Q: Which surface of the DinB-like domain-containing protein from Capsulimonas does this 65-residue minibinder cover? Here are the two chains.
Target sequence: MPTTIQNFLAEFTPKAAENLIAALLRLPEDKRLWAPSPTARPALSLVAECALNNSYTVDMIETRQWTAGTMEEYFQEQTDLMNGDWATLEALLRKNTERFTACVRDLPDDVLGDEITMPFGKFTMTHTISYPYWNMSYHEGQINYIASILDRLNEA
Starting binder sequence: SSEEVRRLLEEMDRMAERLMEEFEREMREAKAQGDPFAQMQIVQDFYYQMSNLISNTMKRVKEAS

Predicted structure:
Amino acid sequence: MPTTIQNFLAEFTPKAAENLIAALLRLPEDKRLWAPSPTARPALSLVAECALNNSYTVDMIETRQWTAGTMEEYFQEQTDLMNGDWATLEALLRKNTERFTACVRDLPDDVLGDEITMPFGKFTMTHTISYPYWNMSYHEGQINYIASILDRLNEA
Amino acid sequence: SSEEVRRLLEEMDRMAERLMEEFEREMREAKAQGDPFAQMQIVQDFYYQMSNLISNTMKRVKEAS
Repeated sequence: MPTTIQNFLAEFTPKAAENLIAALLRLPEDKRLWAPSPTARPALSLVAECALNNSYTVDMIETRQWTAGTMEEYFQEQTDLMNGDWATLEALLRKNTERFTACVRDLPDDVLGDEITMPFGKFTMTHTISYPYWNMSYHEGQINYIASILDRLNEA
Repeated sequence: SSEEVRRLLEEMDRMAERLMEEFEREMREAKAQGDPFAQMQIVQDFYYQMSNLISNTMKRVKEAS
């Protein structure tokens, strides 16, 4: 029974990851890199971001520091994953989500107010551990909307 | 041609400057609201848009040279 934020996130973050994967797989394979506008992100970009962020979140919980390198290196990793093999990305997302779940389940309450400094701001541990769940749910919604746009275009 | 390449690079510079200004504005607003999740999304969108701008410009430069 999830009576703490740690227990809630340990239970529901893996469900968010599976929902994200399911949303991606509902898209036709040749539309997973399609973007609805020049400024929009395709579904595989969103999933690659989530797979990497879930690992970096574990690193930040353990070290209290941003470990993803420069912003250019961070973005390059996402680009490589989104253009790579889906089975590799899918496995990486599940692996990193399992690492996160194990890490957050045992996180003590008295560190939830601790600060983590990132290149673009300071965040609490509570914000940091919540982001994987929030981010995957947000991006699932974006992928579902992409699917709706594709359905509309196919009807025309 | 050298003139067409110069024009394309100048256009990229102007568009990149606008992306930077919008990014800085959005980050200031998200920080003022205390919204760390919005900050992360603004960063991701900015890097994606900047990468596309550079890539698309370099493709056009290559075709023009």

A: A mostly nonpolar, aromatic-rich one. The binder's helix 2 lies along target residues F120, F123, H127, Y131 and W134 on one side and M71, Y74 and F75 on the other, with polar groups such as E49, N53 and Q78 among them. Helix 1 mostly stays behind it. Everything said here about structure or binding is a model's computed estimate, plausible perhaps, but not measured.

Q: Start with K31L and V43E. K31, on helix 1, only grazes the target's F120; V43, on helix 2, packs against that same phenylalanine. Real talk, is this pair bad news for binding?

A: Yes, predicted binding suffers badly, so the starting design stays the parent. The model finds no reliable placement for this variant, so there are no new contacts to read. A likely factor is V43E, which puts a negative charge where a nonpolar side chain met F120, though K31L changed too.

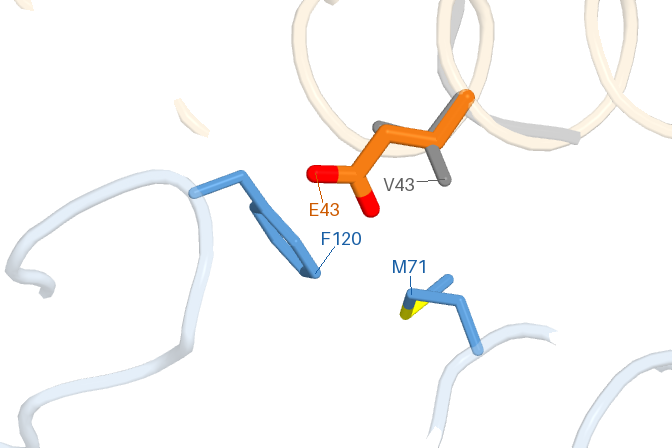
Close-up of V43E laid onto the parent's pose, with the old side chain gray, the new one orange and target residues M71 and F120 blue. Here and below, any dashes link polar atoms that lie close in one sampled model; only those that persist from model to model count as bonds in the text.

Q: K31A, Y48F and Q49R go into that same parent. On helix 2, Y48 lies against the target's A40, R41 and P42, and Q49 against T39. Harmful or helpful?

A: Neither, apparently: predicted binding is about the same, and the parent is kept. F48 still covers R41 and P42 and adds F75, while R49 stays on T39. A31 loses only a faint contact. The phenylalanine keeps the aromatic ring, which probably explains the tolerance.

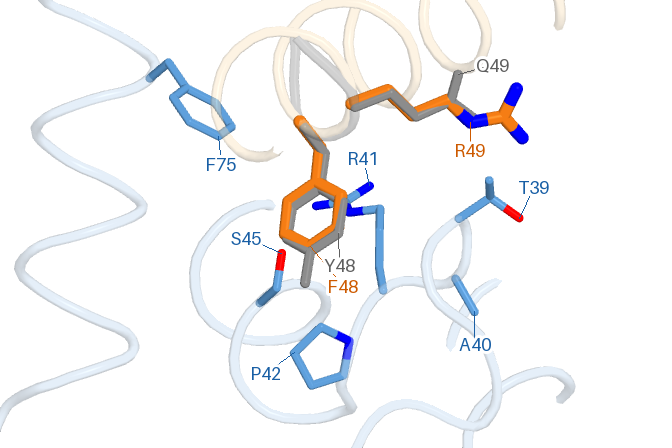
Close-up of Y48F and Q49R beside target residues T39, R41, P42 and F75.

Q: Y47M, S51G and N52K all fall on helix 2. Y47 packs on the target's M71 and F75, S51 has no steady contact, and N52 just brushes P38. Is this a favourable change for binding the target?

A: Yes, favourable, and by a large predicted margin; this variant becomes the parent. M47 now packs on W66, M71 and Y74, K52 lies along F75, and G51 lightly touches M71, E72 and F75. Methionine is nonpolar and flexible, which plausibly suits this patch, but the three mutations came together and can't be ranked.

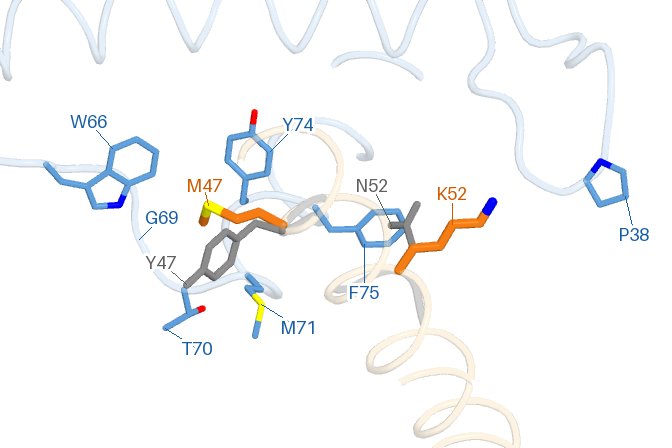
Close-up of Y47M and N52K, the old binder laid onto the new pose, near target residues W66, M71, Y74 and F75.

Q: In the new parent, Q49's side chain hydrogen-bonds to the backbone of the target's T39, and G51 has those light contacts. Do Q49M and G51E impair binding?

A: Yes, binding is predicted to be strongly impaired, and the parent stands. M49 still packs on T39 but can't replace the side-chain hydrogen bond, and E51 merely grazes T79. M40 also loses W66. One plausible cost is the new negative charge at 51, close to the target's E72.

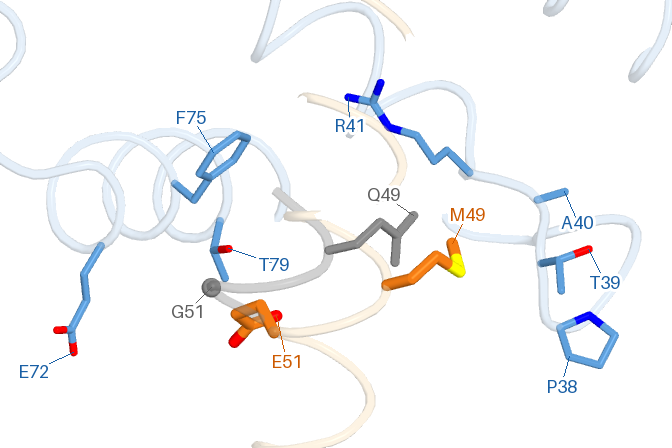
Close-up of Q49M and G51E near target residues T39, E72, F75 and T79.

Q: F37M, Q41E and G51H are next. F37 packs on the target's H127, S130, Y131 and W134. Q41 packs on W134 and Y138, and its backbone hydrogen-bonds to Y131. Does this set confer improved recognition?

A: No, recognition is predicted to worsen greatly, and the parent is unchanged. M37 loses H127. E41 gains a salt bridge with the target's R41 but sits near the like-charged E49, and H51 reaches F75 and T79. That repulsion may offset the salt bridge, though no single mutation can be blamed.

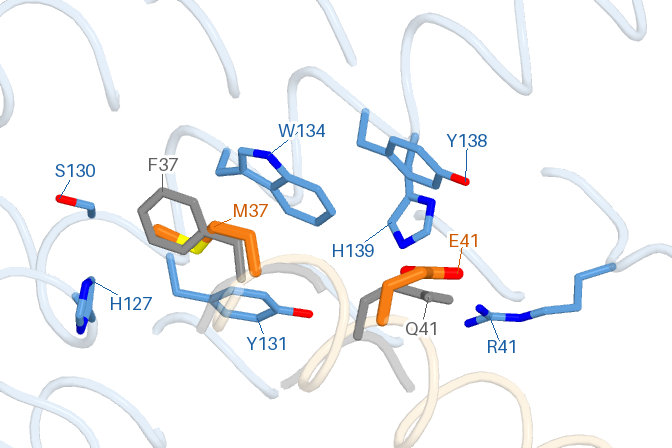
Close-up of F37M and Q41E near target residues R41, H127, Y131, W134 and Y138.

Q: Now K31H, Q44G and S55N. K31's side chain hydrogen-bonds to the backbone of F120. Q44, mid-helix 2, bonds to the target's N53, Y74 and Y131 and packs on E49. S55, near the end, touches F75. Real talk, bad news?

A: Yes, the prediction is a heavy loss, and the parent holds. G44 only brushes the target's R41, H31 has no steady contact, and N55 still meets F75. Glycine has no side chain to fill Q44's polar role, probably a large part of the problem, though K31H may contribute.

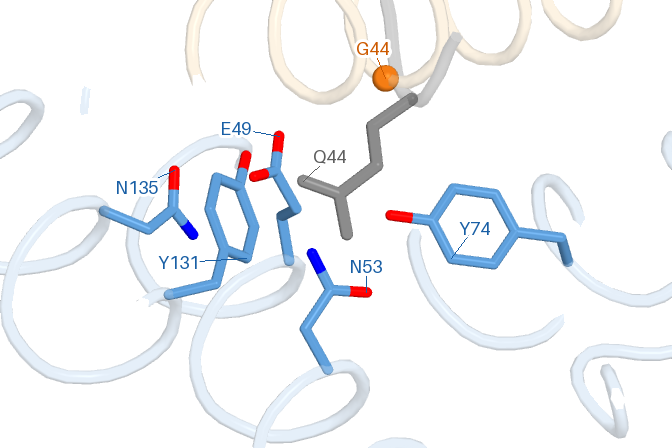
Close-up of Q44G near target residues E49, N53, Y74 and Y131.

Q: M27R sits on helix 1, where M27 packs on F120. P36E is at the start of helix 2, where P36 packs on F123 and H127. G51S replaces the lightly touching glycine. Harmful or helpful?

A: Harmful, apparently, with a large predicted drop; the parent remains. R27 barely reaches F120, E36 keeps F123 but not H127, and S51 has no steady contact. Charged side chains have replaced nonpolar ones at two points, a likely but unseparated cause.

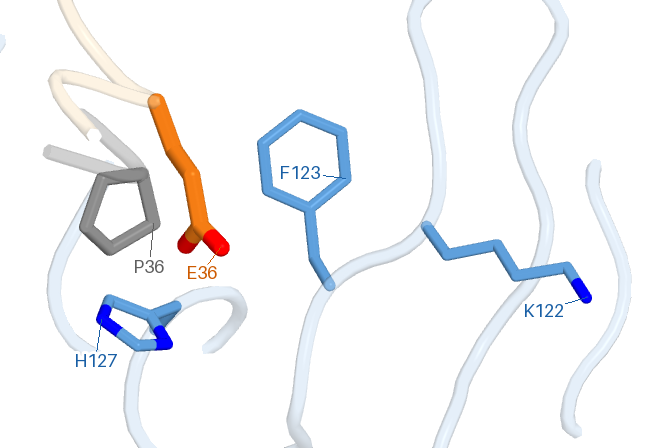
Close-up of P36E near target residues K122, F123 and H127.

Q: F37L and A38L are neighbours on helix 2. F37 packs on the target's H127, S130, Y131 and W134, while A38 has no steady contact. Is the pair favourable?

A: Yes, favourable: predicted binding is plainly better, and this variant becomes the parent. L37 keeps all four contacts and L38 lightly touches W134. M40 gains T128, and Q44 gains W66. A little more nonpolar surface near W134 may help, but the contacts don't show which leucine matters more.

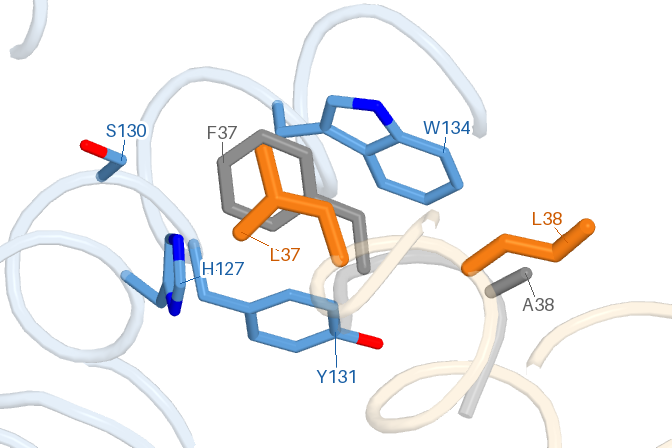
Close-up of F37L and A38L near target residues H127, S130, Y131 and W134.

Q: P36V, Y48H and K52R go into this newer parent. P36 still packs on F123 and H127, and K52 on F75. Y48 now packs on the target's R41, Y74, F75 and Q78 and hydrogen-bonds to S45. Do they impair binding?

A: Yes, severely, by prediction, and the parent is retained. The model settles on no dependable pose, so the contacts can't say which mutation is responsible. Histidine is a smaller, more polar ring than tyrosine, which may fit Y48's broad contact poorly.

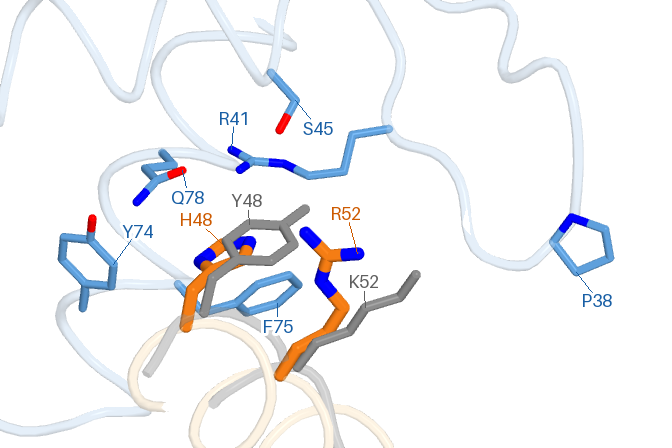
Close-up of Y48H and K52R laid onto the parent's pose, near target residues R41, S45, Y74 and F75.

Q: Q39H, D45V and F46M all lie on helix 2. Q39 packs on F123, D45 grazes the target's R41, and F46 packs on F120. Does recognition improve?

A: No, it is predicted to worsen greatly, leaving the parent in place. H39 still packs on F123 and V45 still grazes R41, but M46 has no steady contact. The lost aromatic contact with F120 is the clearest suspect, and D45V also removes a negative charge near R41.

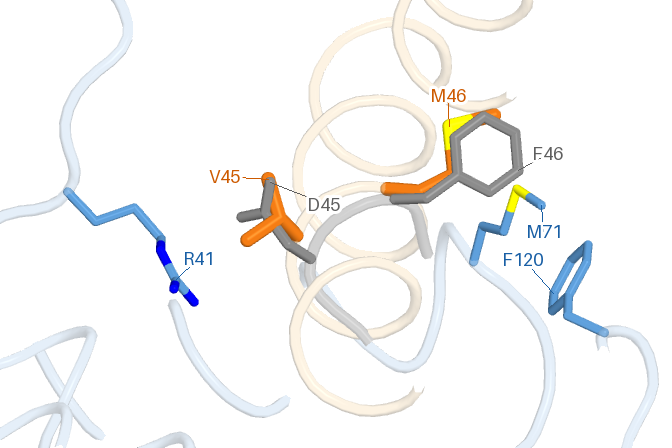
Close-up of D45V and F46M near target residues R41, M71 and F120.

Q: P36E, Y48F and K52R are combined here. P36 packs on F123 and H127, K52 on F75, and Y48 has its four packing contacts plus the bond to S45. Real talk, bad news for binding?

A: Yes, predicted binding suffers, though not as drastically as with some variants, and the parent stays. E36 keeps both contacts and adds a hydrogen bond to H127; R52 still covers F75. F48 keeps its packing but, lacking a hydroxyl, loses S45. That may contribute, as may F46 losing F120.

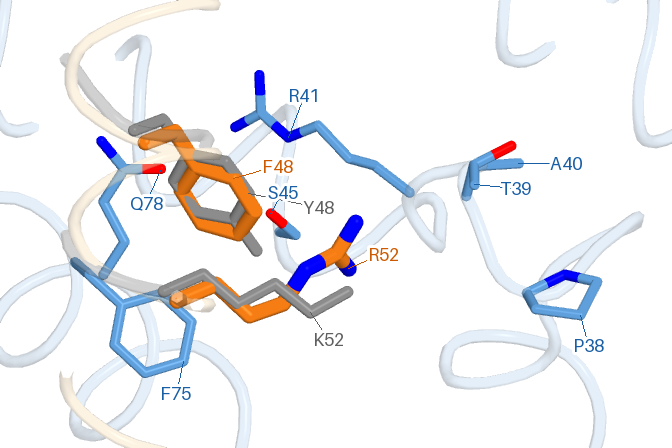
Close-up of Y48F and K52R near target residues R41, S45, F75 and Q78.

Q: L37A, Q44M and Y48F: L37 packs on H127, S130, Y131 and W134. Q44 hydrogen-bonds to the target's N53 and Y74 and packs on W66 and Y131. Y48 is as before. Harmful or helpful?

A: Harmful, apparently; the prediction is plainly worse, and the parent is kept. A37 reaches only W134, M44 packs on W66 and Y74 without the hydrogen bonds, and F48 loses S45 and R41. Lost nonpolar bulk and lost polar partners both fit, with no way to divide the blame.

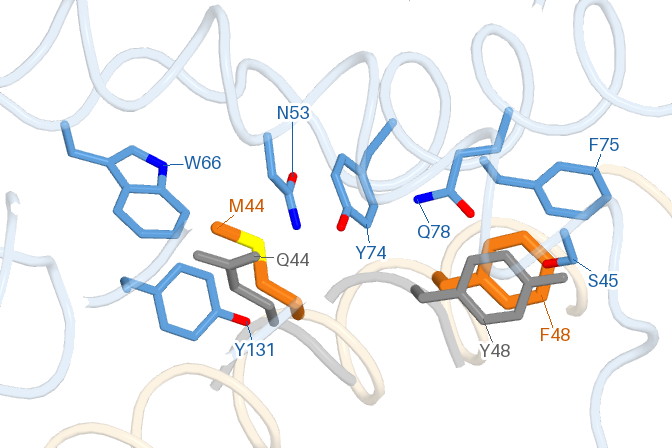
Close-up of Q44M and Y48F near target residues S45, N53, W66, Y74 and F75.

Q: M20K is on helix 1, away from any steady contact. K52Q and I54L are on helix 2, where K52 packs on F75 and I54 on E72. Are these favourable?

A: No, unfavourable, with a large predicted loss, and the parent carries on. Q52 stays on F75, L54 loses E72, and K20 still touches nothing steadily. Elsewhere, F23 loses F120 and M40 loses T128. These contacts don't really explain so large a drop.

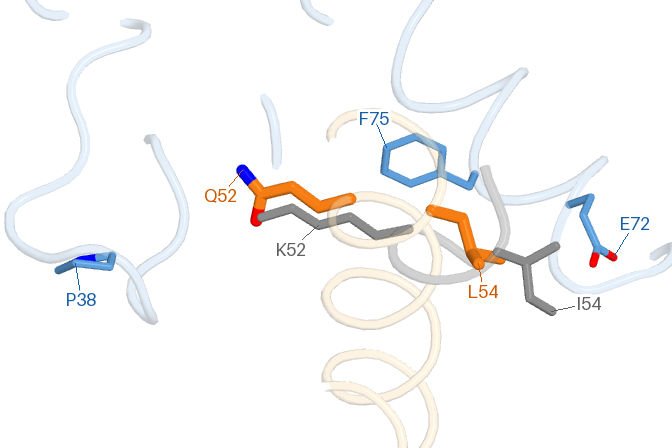
Close-up of K52Q and I54L near target residues P38, E72 and F75.

Q: R28A is on helix 1, where R28 has no steady contact. L38R and K52Y are on helix 2, where L38 grazes W134 and K52 packs on F75. Do they impair binding?

A: Yes, binding is predicted to be impaired, to a plain rather than drastic degree, and the parent remains. Y52 still packs on F75, while R38 grazes Y138 instead of W134. Swapping a nonpolar side chain for a charged one beside W134 may cost something, but the cause isn't isolated.

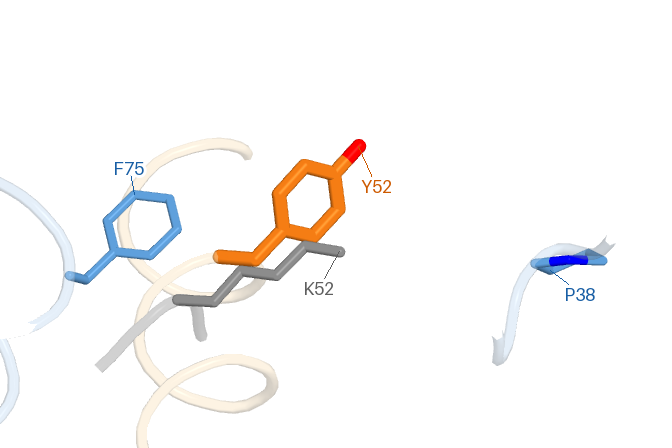
Close-up of K52Y near target residues P38 and F75.

Q: Q39W, M40H and Q41F are three in a row on helix 2. Q39 packs on F123; M40 on M118, F123, T128 and Y131; Q41 on Y131, W134 and Y138. Does recognition improve?

A: No, a large worsening is predicted, and the parent stands. No trustworthy pose emerges, so new contacts can't be described. M40H puts a more polar side chain among largely nonpolar neighbours, one possible reason, but all three positions changed at once.

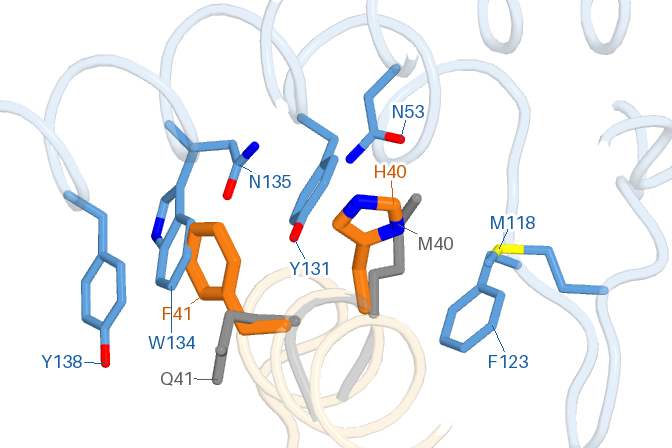
Close-up of M40H and Q41F laid onto the parent's pose, near target residues M118, F123, Y131, W134 and Y138.

Q: Q41N and Y48N both put asparagine on helix 2. Q41 packs on Y131, W134 and Y138; Y48 packs on the target's R41, Y74, F75 and Q78 and bonds to S45. Real talk, bad news?

A: Yes, very bad in the prediction, and the parent is unchanged. Again the model gives no dependable placement. Asparagine is shorter than glutamine and lacks tyrosine's aromatic ring, so both positions probably lose packing.

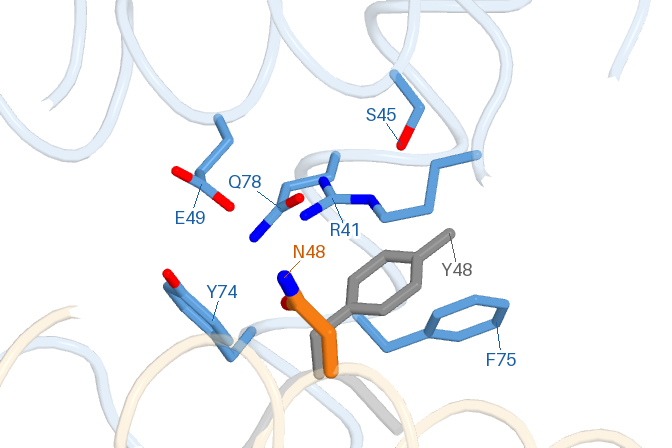
Close-up of Y48N laid onto the parent's pose, near target residues R41, S45, Y74, F75 and Q78.

Q: Which design is best overall?

A: The one with F37L and A38L added to Y47M, S51G and N52K. It is predicted to bind far better than the starting design.
Final binder sequence: SSEEVRRLLEEMDRMAERLMEEFEREMREAKAQGDPLLQMQIVQDFMYQMGKLISNTMKRVKEAS

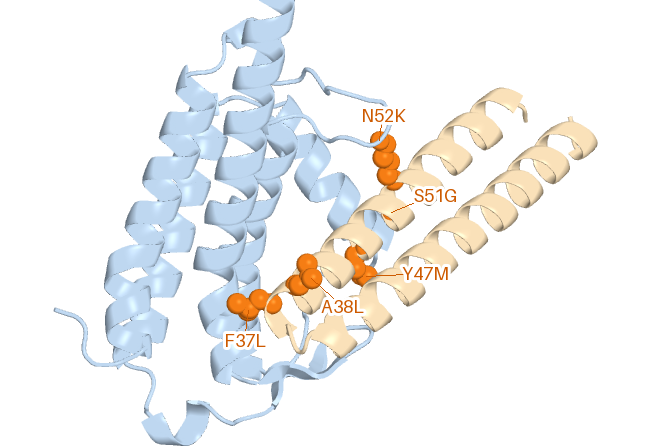
The whole final complex, target pale blue and binder pale orange, with side chains that differ from the start as orange spheres.

Q: What does this target want from a binder?

A: The predictions favor a helix 2 with nonpolar side chains at 37, 40, 43, 46 and 47, facing the target's F120, F123, H127, Y131, W134, M71 and Y74. Leucine suits 37, methionine 40 and 47, and phenylalanine 46. Position 44 favors glutamine, which combines packing with hydrogen bonds to N53 and Y74. Position 48 favors an aromatic ring: phenylalanine was neutral in the starting design, but appeared only in worse variants once tyrosine bonded to S45. Keep glutamine at 41, proline at 36 and glycine at 51, though their replacements were never tested alone. Lysine at 52 lies well along F75, yet other side chains also reach it, so its own value is unclear. Above all, avoid placing charge against the nonpolar patch, or trimming the side chains that fill it.